# Minibinder variants against 4-oxalocrotonate tautomerase

An arginine supplies the only positive side chain in a largely nonpolar, helical site on 4-oxalocrotonate tautomerase, the target of this 93-residue minibinder. All structures and outcomes here were predicted by computation, and none was checked in the lab.

Target sequence: MPYLQFDTDFEILDAAAAGFERAVAELYAEQMDADTSYTAVAIRDDLSIHLGRAEDERTVVLKADIRRGRTDERKRNLALAIMDLVAASFNVPAENQKVVFTEHDGNQMMGSDRVGEDWSETE

Starting binder: SSMEEKLEFLEEIYELAMERAPEDLKEVVEEYIEEMRELIEENPDLEMADVYFKFPRILLEQRKRLEDEDEKDKIDRFMKLLSDAFFEALRAQ

Folding the sequences together gives this model.
Amino acid sequence: MPYLQFDTDFEILDAAAAGFERAVAELYAEQMDADTSYTAVAIRDDLSIHLGRAEDERTVVLKADIRRGRTDERKRNLALAIMDLVAASFNVPAENQKVVFTEHDGNQMMGSDRVGEDWSETE
Amino acid sequence: SSMEEKLEFLEEIYELAMERAPEDLKEVVEEYIEEMRELIEENPDLEMADVYFKFPRILLEQRKRLEDEDEKDKIDRFMKLLSDAFFEALRAQ
């Protein structure tokens, strides 16, 4: 039940945004062993963003809200894979990107049809 | 989008990419545009953005396996060429 919010300081046209969001949802499902139907991906483009090392070039920040239970290794691998996808898709070098995870107790993340639980390998 | 609309969009991407491609990238452009055409024809429910976004991950996995910096540079130049063509074609819609 993740919520993945991309903040960018450049424009992403709506049709490209939709395709990228689906690609991210598929990548998340693969890396995190999850169901794409419960993955939310959002883009906020044309924001004012400062990342010192980016030196006024394009910048992307991912805010990833996820259920508790994945290992740090899974989270690191997901972050690297997403940063690679952003770099290839929008010409944003990985050094101009940041990923921030916030973990929640699983029961704080809900859909209309279920309340989440902490993630486990047997899910 | 209809299959006809997607193939027309792909043709615009092809024309933009080939117009700008250095000689050493022209064959790669031809190969990847043909692969995109096959995906469109075989998967009529995919939107054009879905077809496009399948390739960045493939290219990055290929790049990781390379040891030669000139070969990595070729992939980097191709990804930029394809991205620029895709977004320019998309803006023209």

The binder faced the target with helices 3 and 4. Each candidate was made from, and compared with, the reference: the best design up to that point. All changes were in the binder.

## 1. P56A

I'd call P56A a heavy loser for predicted binding, and it was dropped. The proline in helix 3 had rested against target A88, whereas the alanine variant could not be placed reliably on the target. Alanine may have been too small to fill that space.

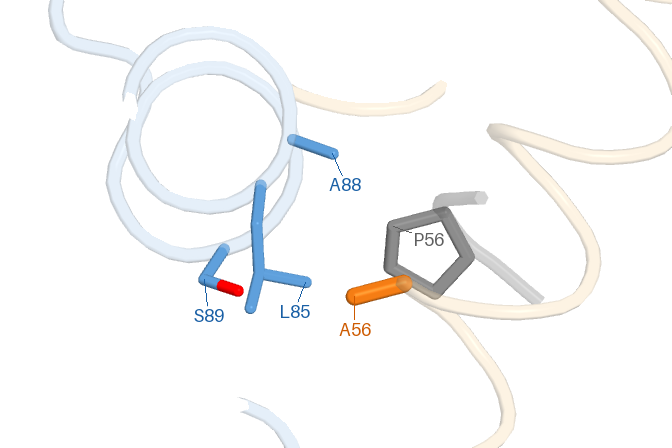
P56A beside target L85, A88 and S89, with the old side chain gray, the new one orange and target residues blue. Throughout, dashed lines are the polar contacts of just the one model drawn; the text counts only contacts that most of the models share.

## 2. Y52F and D84E

With Y52F and D84E, modelled binding appeared enhanced, and this candidate became the reference. Position 52 in helix 3 lost its hydroxyl and its faint contact with target A88 and S89, while position 84 in helix 4 still only grazed target N91. Binder R57 gained a salt bridge to target E26. Neither change could be credited alone.

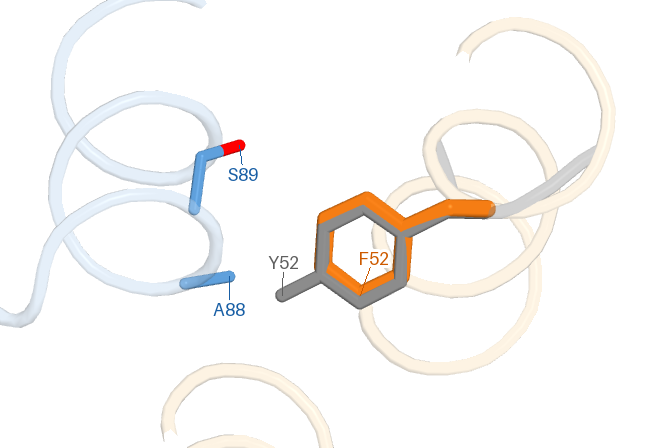
Y52F with target A88 and S89.

## 3. D50E and R91N

Given D50E and R91N, the binder was expected to bind worse, so neither was kept. The longer acid at position 50 in helix 3 preserved the salt bridge to target R22. In helix 4, R91 had lain against target L13, which asparagine scarcely reached. That loss may have mattered, but the changes were not tried separately.

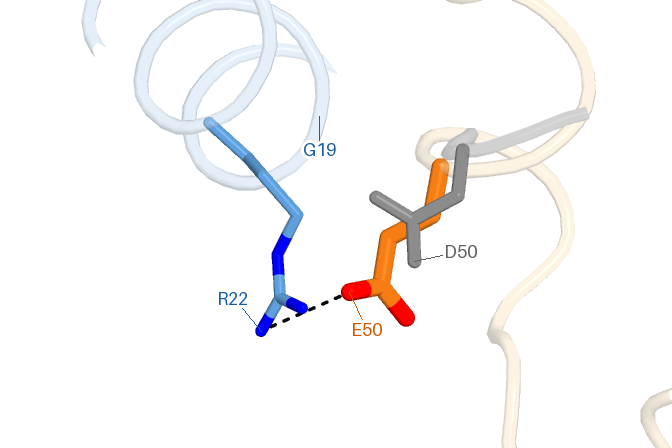
D50E with target G19 and R22.

## 4. E47R

E47R counted as a loser for predicted binding and was set aside. This loop glutamate had sat just within reach of target R22. Arginine pressed against that residue, bringing two positive charges together, so repulsion was the likely cost.

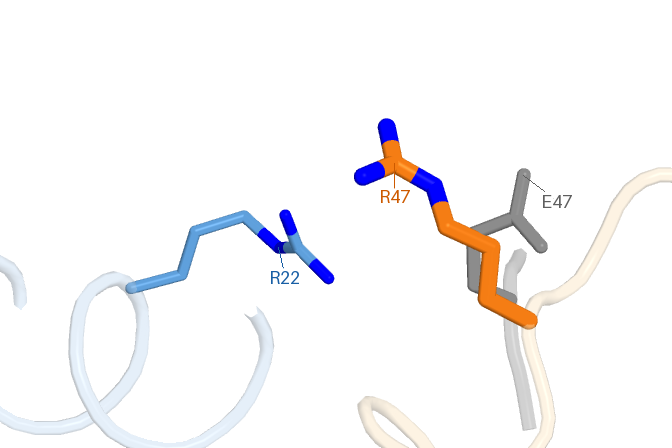
E47R next to target R22.

## 5. D50E and S83N

In the presence of D50E and S83N, computed binding appeared greatly diminished, and the reference stood. Binder E50 again paired with target R22. In helix 4, asparagine retained serine's hydrogen bond to the backbone of target S89 and added one to target N91. These contacts did not explain the drop, and neither change could be singled out.

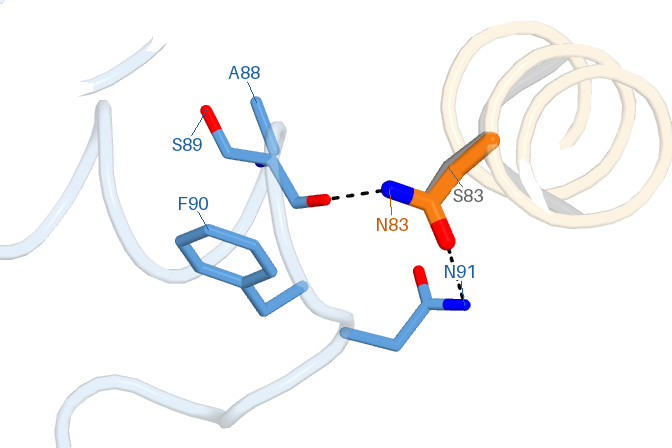
S83N among target A88, S89, F90 and N91.

## 6. K80H

A binder given K80H was predicted to bind about as well as before, and lysine stayed. Both side chains leaned on target N91 from helix 4, with histidine also forming a hydrogen bond to it. Such a bond may gain little when it merely replaces one to water.

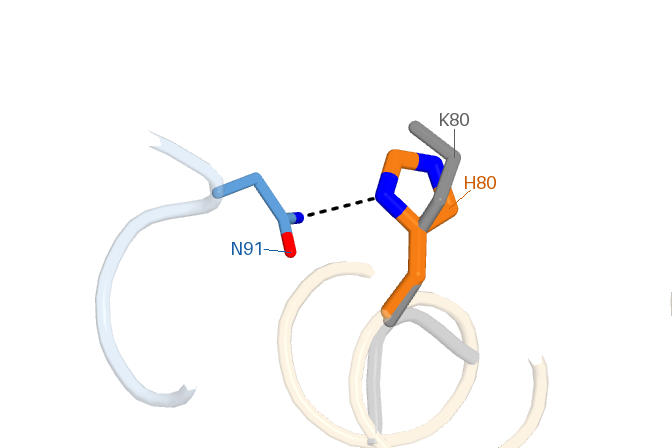
K80H beside target N91.

## 7. F86Y

I'd rate F86Y a big winner for predicted binding, and it was carried forward. Either ring, on helix 4, only brushed target A16. Elsewhere, binder F52 settled against target S89 and binder F53 reached target A23. The added hydroxyl may therefore have acted indirectly, by adjusting how helix 3 sat.

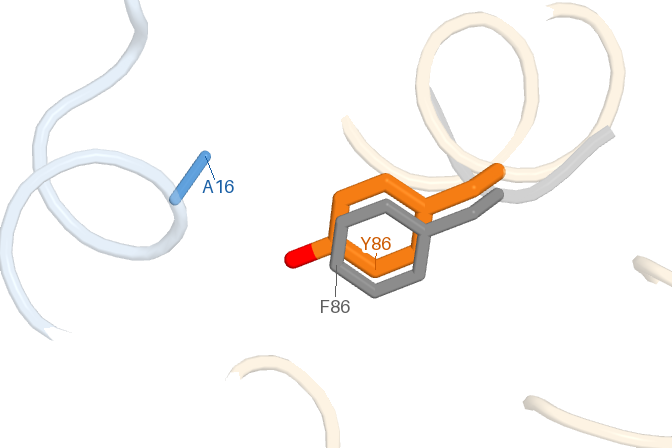
F86Y near target A16.

## 8. L90M

With L90M, modelled binding looked much weaker, so leucine was retained. Leucine in helix 4 had covered target L13, and methionine extended that contact to target A15 and A16. The wider reach did not account for the result, although ordering a more flexible side chain may have carried a cost.

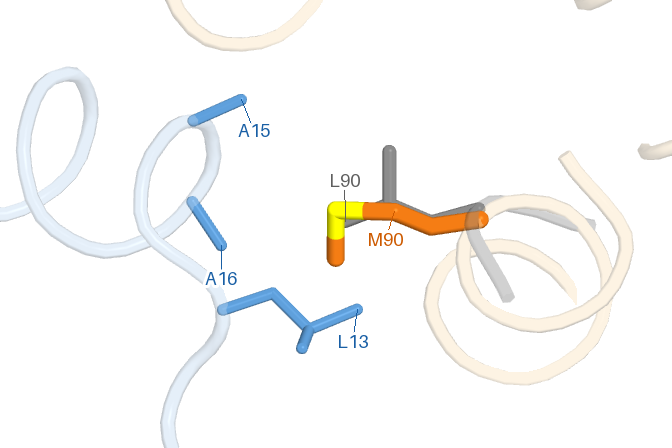
L90M with target L13, A15 and A16.

## 9. F53Y

Once given F53Y, the binder was expected to bind far worse, and the change was discarded. The phenylalanine in helix 3 had nestled among target A16, G19, F20, A23, S89 and F90. Tyrosine kept those neighbors and hydrogen-bonded to the backbone of target A16. Burying a hydroxyl in this mostly nonpolar pocket probably cost more than the bond returned.

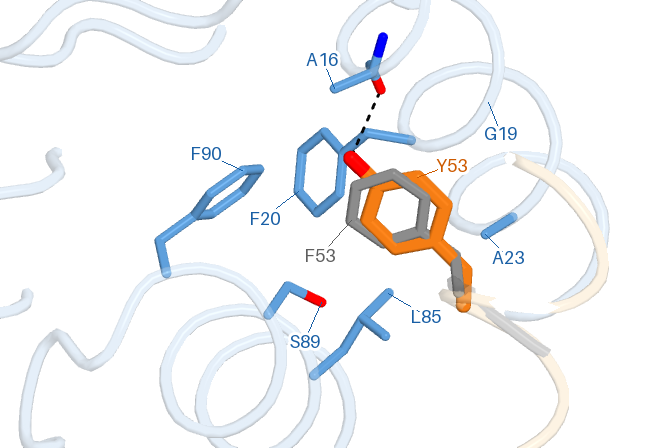
F53Y among target A16, G19, F20, A23, L85, S89 and F90.

## 10. F87Y

I'd call F87Y a loser for computed binding, and it was not kept. The ring in helix 4 stayed against target A16 and F90, and tyrosine added a hydrogen bond to the backbone of target S89. Here too, stripping water from a hydroxyl may have outweighed the new bond.

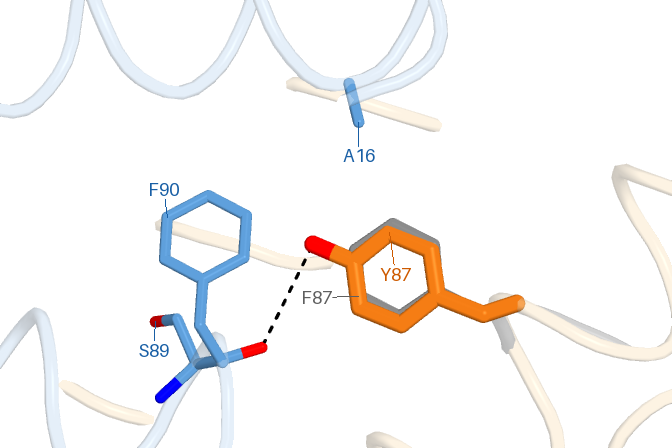
F87Y with target A16, S89 and F90.

## 11. P56M

In the presence of P56M, predicted binding appeared stronger, making this candidate the reference. Proline had by then only skimmed target A88 and S89. Methionine sat against target A88, and binder L60 gained contact with target L85 and A88. Given alanine's poor showing, the benefit probably came from added nonpolar bulk more than from removing a helical proline.

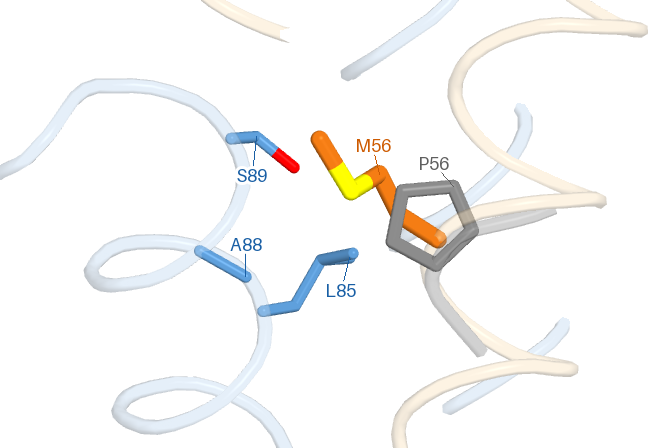
P56M beside target L85, A88 and S89.

## 12. S83I

Given S83I, the binder was predicted to hold the target far less well, so serine remained. Isoleucine touched target S89 but could not supply serine's hydrogen bond to its backbone, and binder F52 lost contact with the same residue. A small polar side chain seemed to suit this spot better than a branched, greasy one.

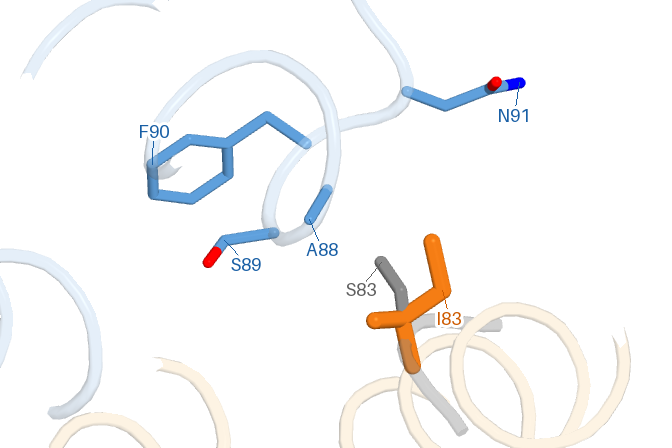
S83I among target A88, S89, F90 and N91.

## 13. F53Y and M79L

F53Y with M79L was a heavy loser for modelled binding, and both were dropped. The binder adopted a different pose, with Y53 against target L13, A16 and F90. Position 79 in helix 4 left target A88 and only grazed target A15. F53Y had already fared badly alone, so the part played by M79L remained unclear.

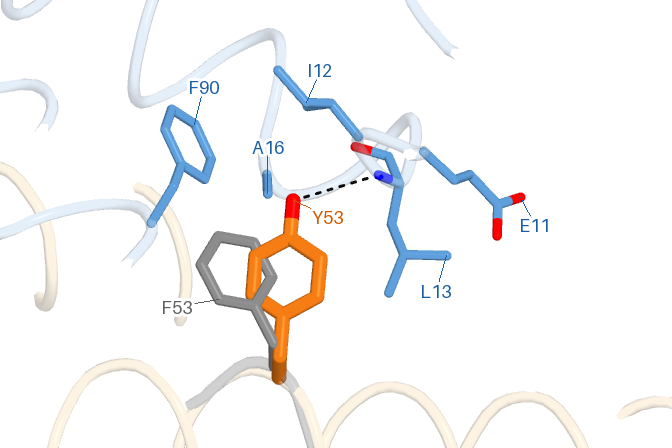
F53Y with target E11, I12, L13, A16 and F90, the old binder laid onto the new pose.

## 14. F53D

With F53D, computed binding appeared sharply reduced, and phenylalanine stayed. The binder sat differently, and aspartate made only glancing contact with target L13 in place of the ring's pocket contacts. A short, charged side chain was presumably a poor match for that nonpolar hollow.

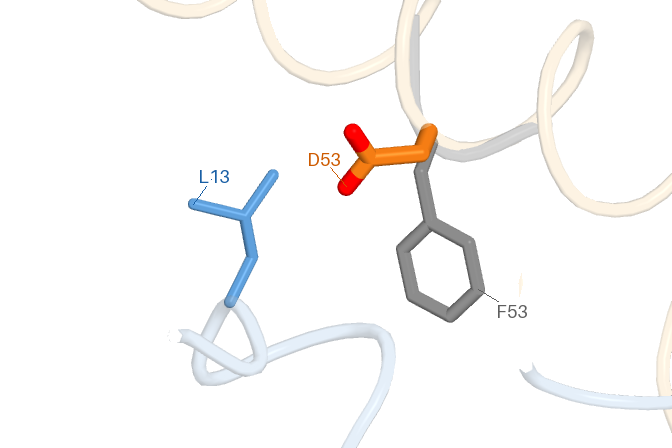
F53D near target L13, with the old binder superimposed on the new pose.

## 15. F52S

A binder carrying F52S was expected to bind worse, and the reference was unchanged. Phenylalanine had rested on target S89, whereas serine found no lasting partner on the target. Binder M56 gained contact with target L85, and binder Y86 with target A16, but apparently not enough to make up for the ring.

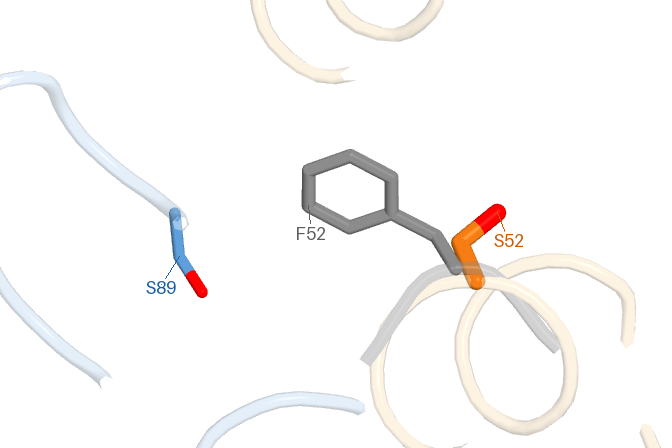
F52S beside target S89.

## 16. L60K

I'd judge L60K a major loser for predicted binding, and it was left out. Leucine in helix 3 had lain across target D84, L85 and A88. With lysine, the binder shifted pose and this position met target L13 instead. The original patch seemed to favor nonpolar packing over a positive charge, despite the nearby acid.

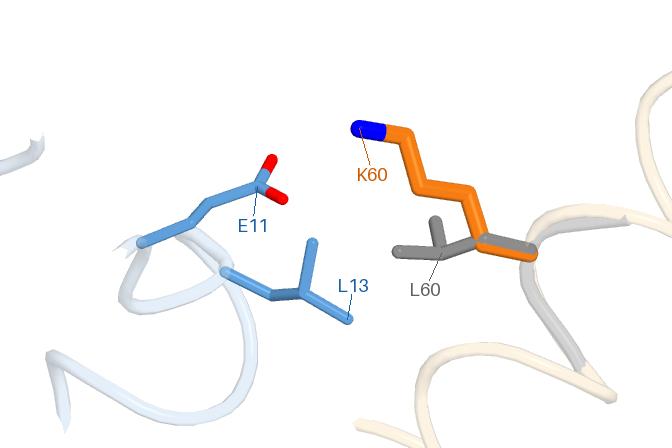
L60K with target E11 and L13, the old binder overlaid on the new pose.

## Best design and what the target wants

Candidate 11 was the best overall, carrying Y52F, P56M, D84E and F86Y. Its predicted binding was far better than that of the starting binder, and its interface was modelled with confidence.

Final binder: SSMEEKLEFLEEIYELAMERAPEDLKEVVEEYIEEMRELIEENPDLEMADVFFKFMRILLEQRKRLEDEDEKDKIDRFMKLLSEAYFEALRAQ

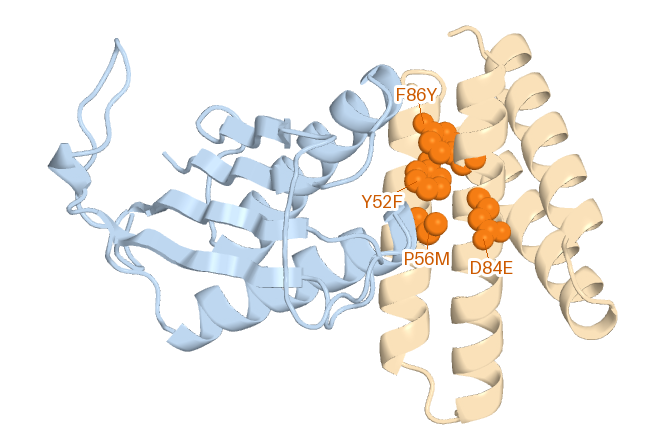
The whole final complex, with the target pale blue, the binder pale orange and side chains that differ from the start as orange spheres.

The predictions favored a nonpolar core built around binder F53, seated in the pocket formed by target A16, G19, F20, A23, S89 and F90. Binder F87 and L90 extended this core toward target L13, while binder F52, M56, L60 and M79 covered the target helix running through D84 to S89. Tyrosine was preferred at binder position 86, although it hardly touched the target.

Around that core, the favored design used the small S83 to hydrogen-bond to the target backbone. Its salt bridges joined binder D50 to target R22, binder R57 to target E26 and E30, and binder R91 to target E11.

On the binder, the predictions argued against a hydroxyl on the rings at 53 and 87, charge at 53 or 60, and arginine at 47 beside target R22. They also disfavored small side chains at 52 and 56, isoleucine at 83 and methionine at 90. Close nonpolar packing with matched charges at the rim was the favored pattern, and extra hydrogen bonds to the target did not in themselves improve predicted binding.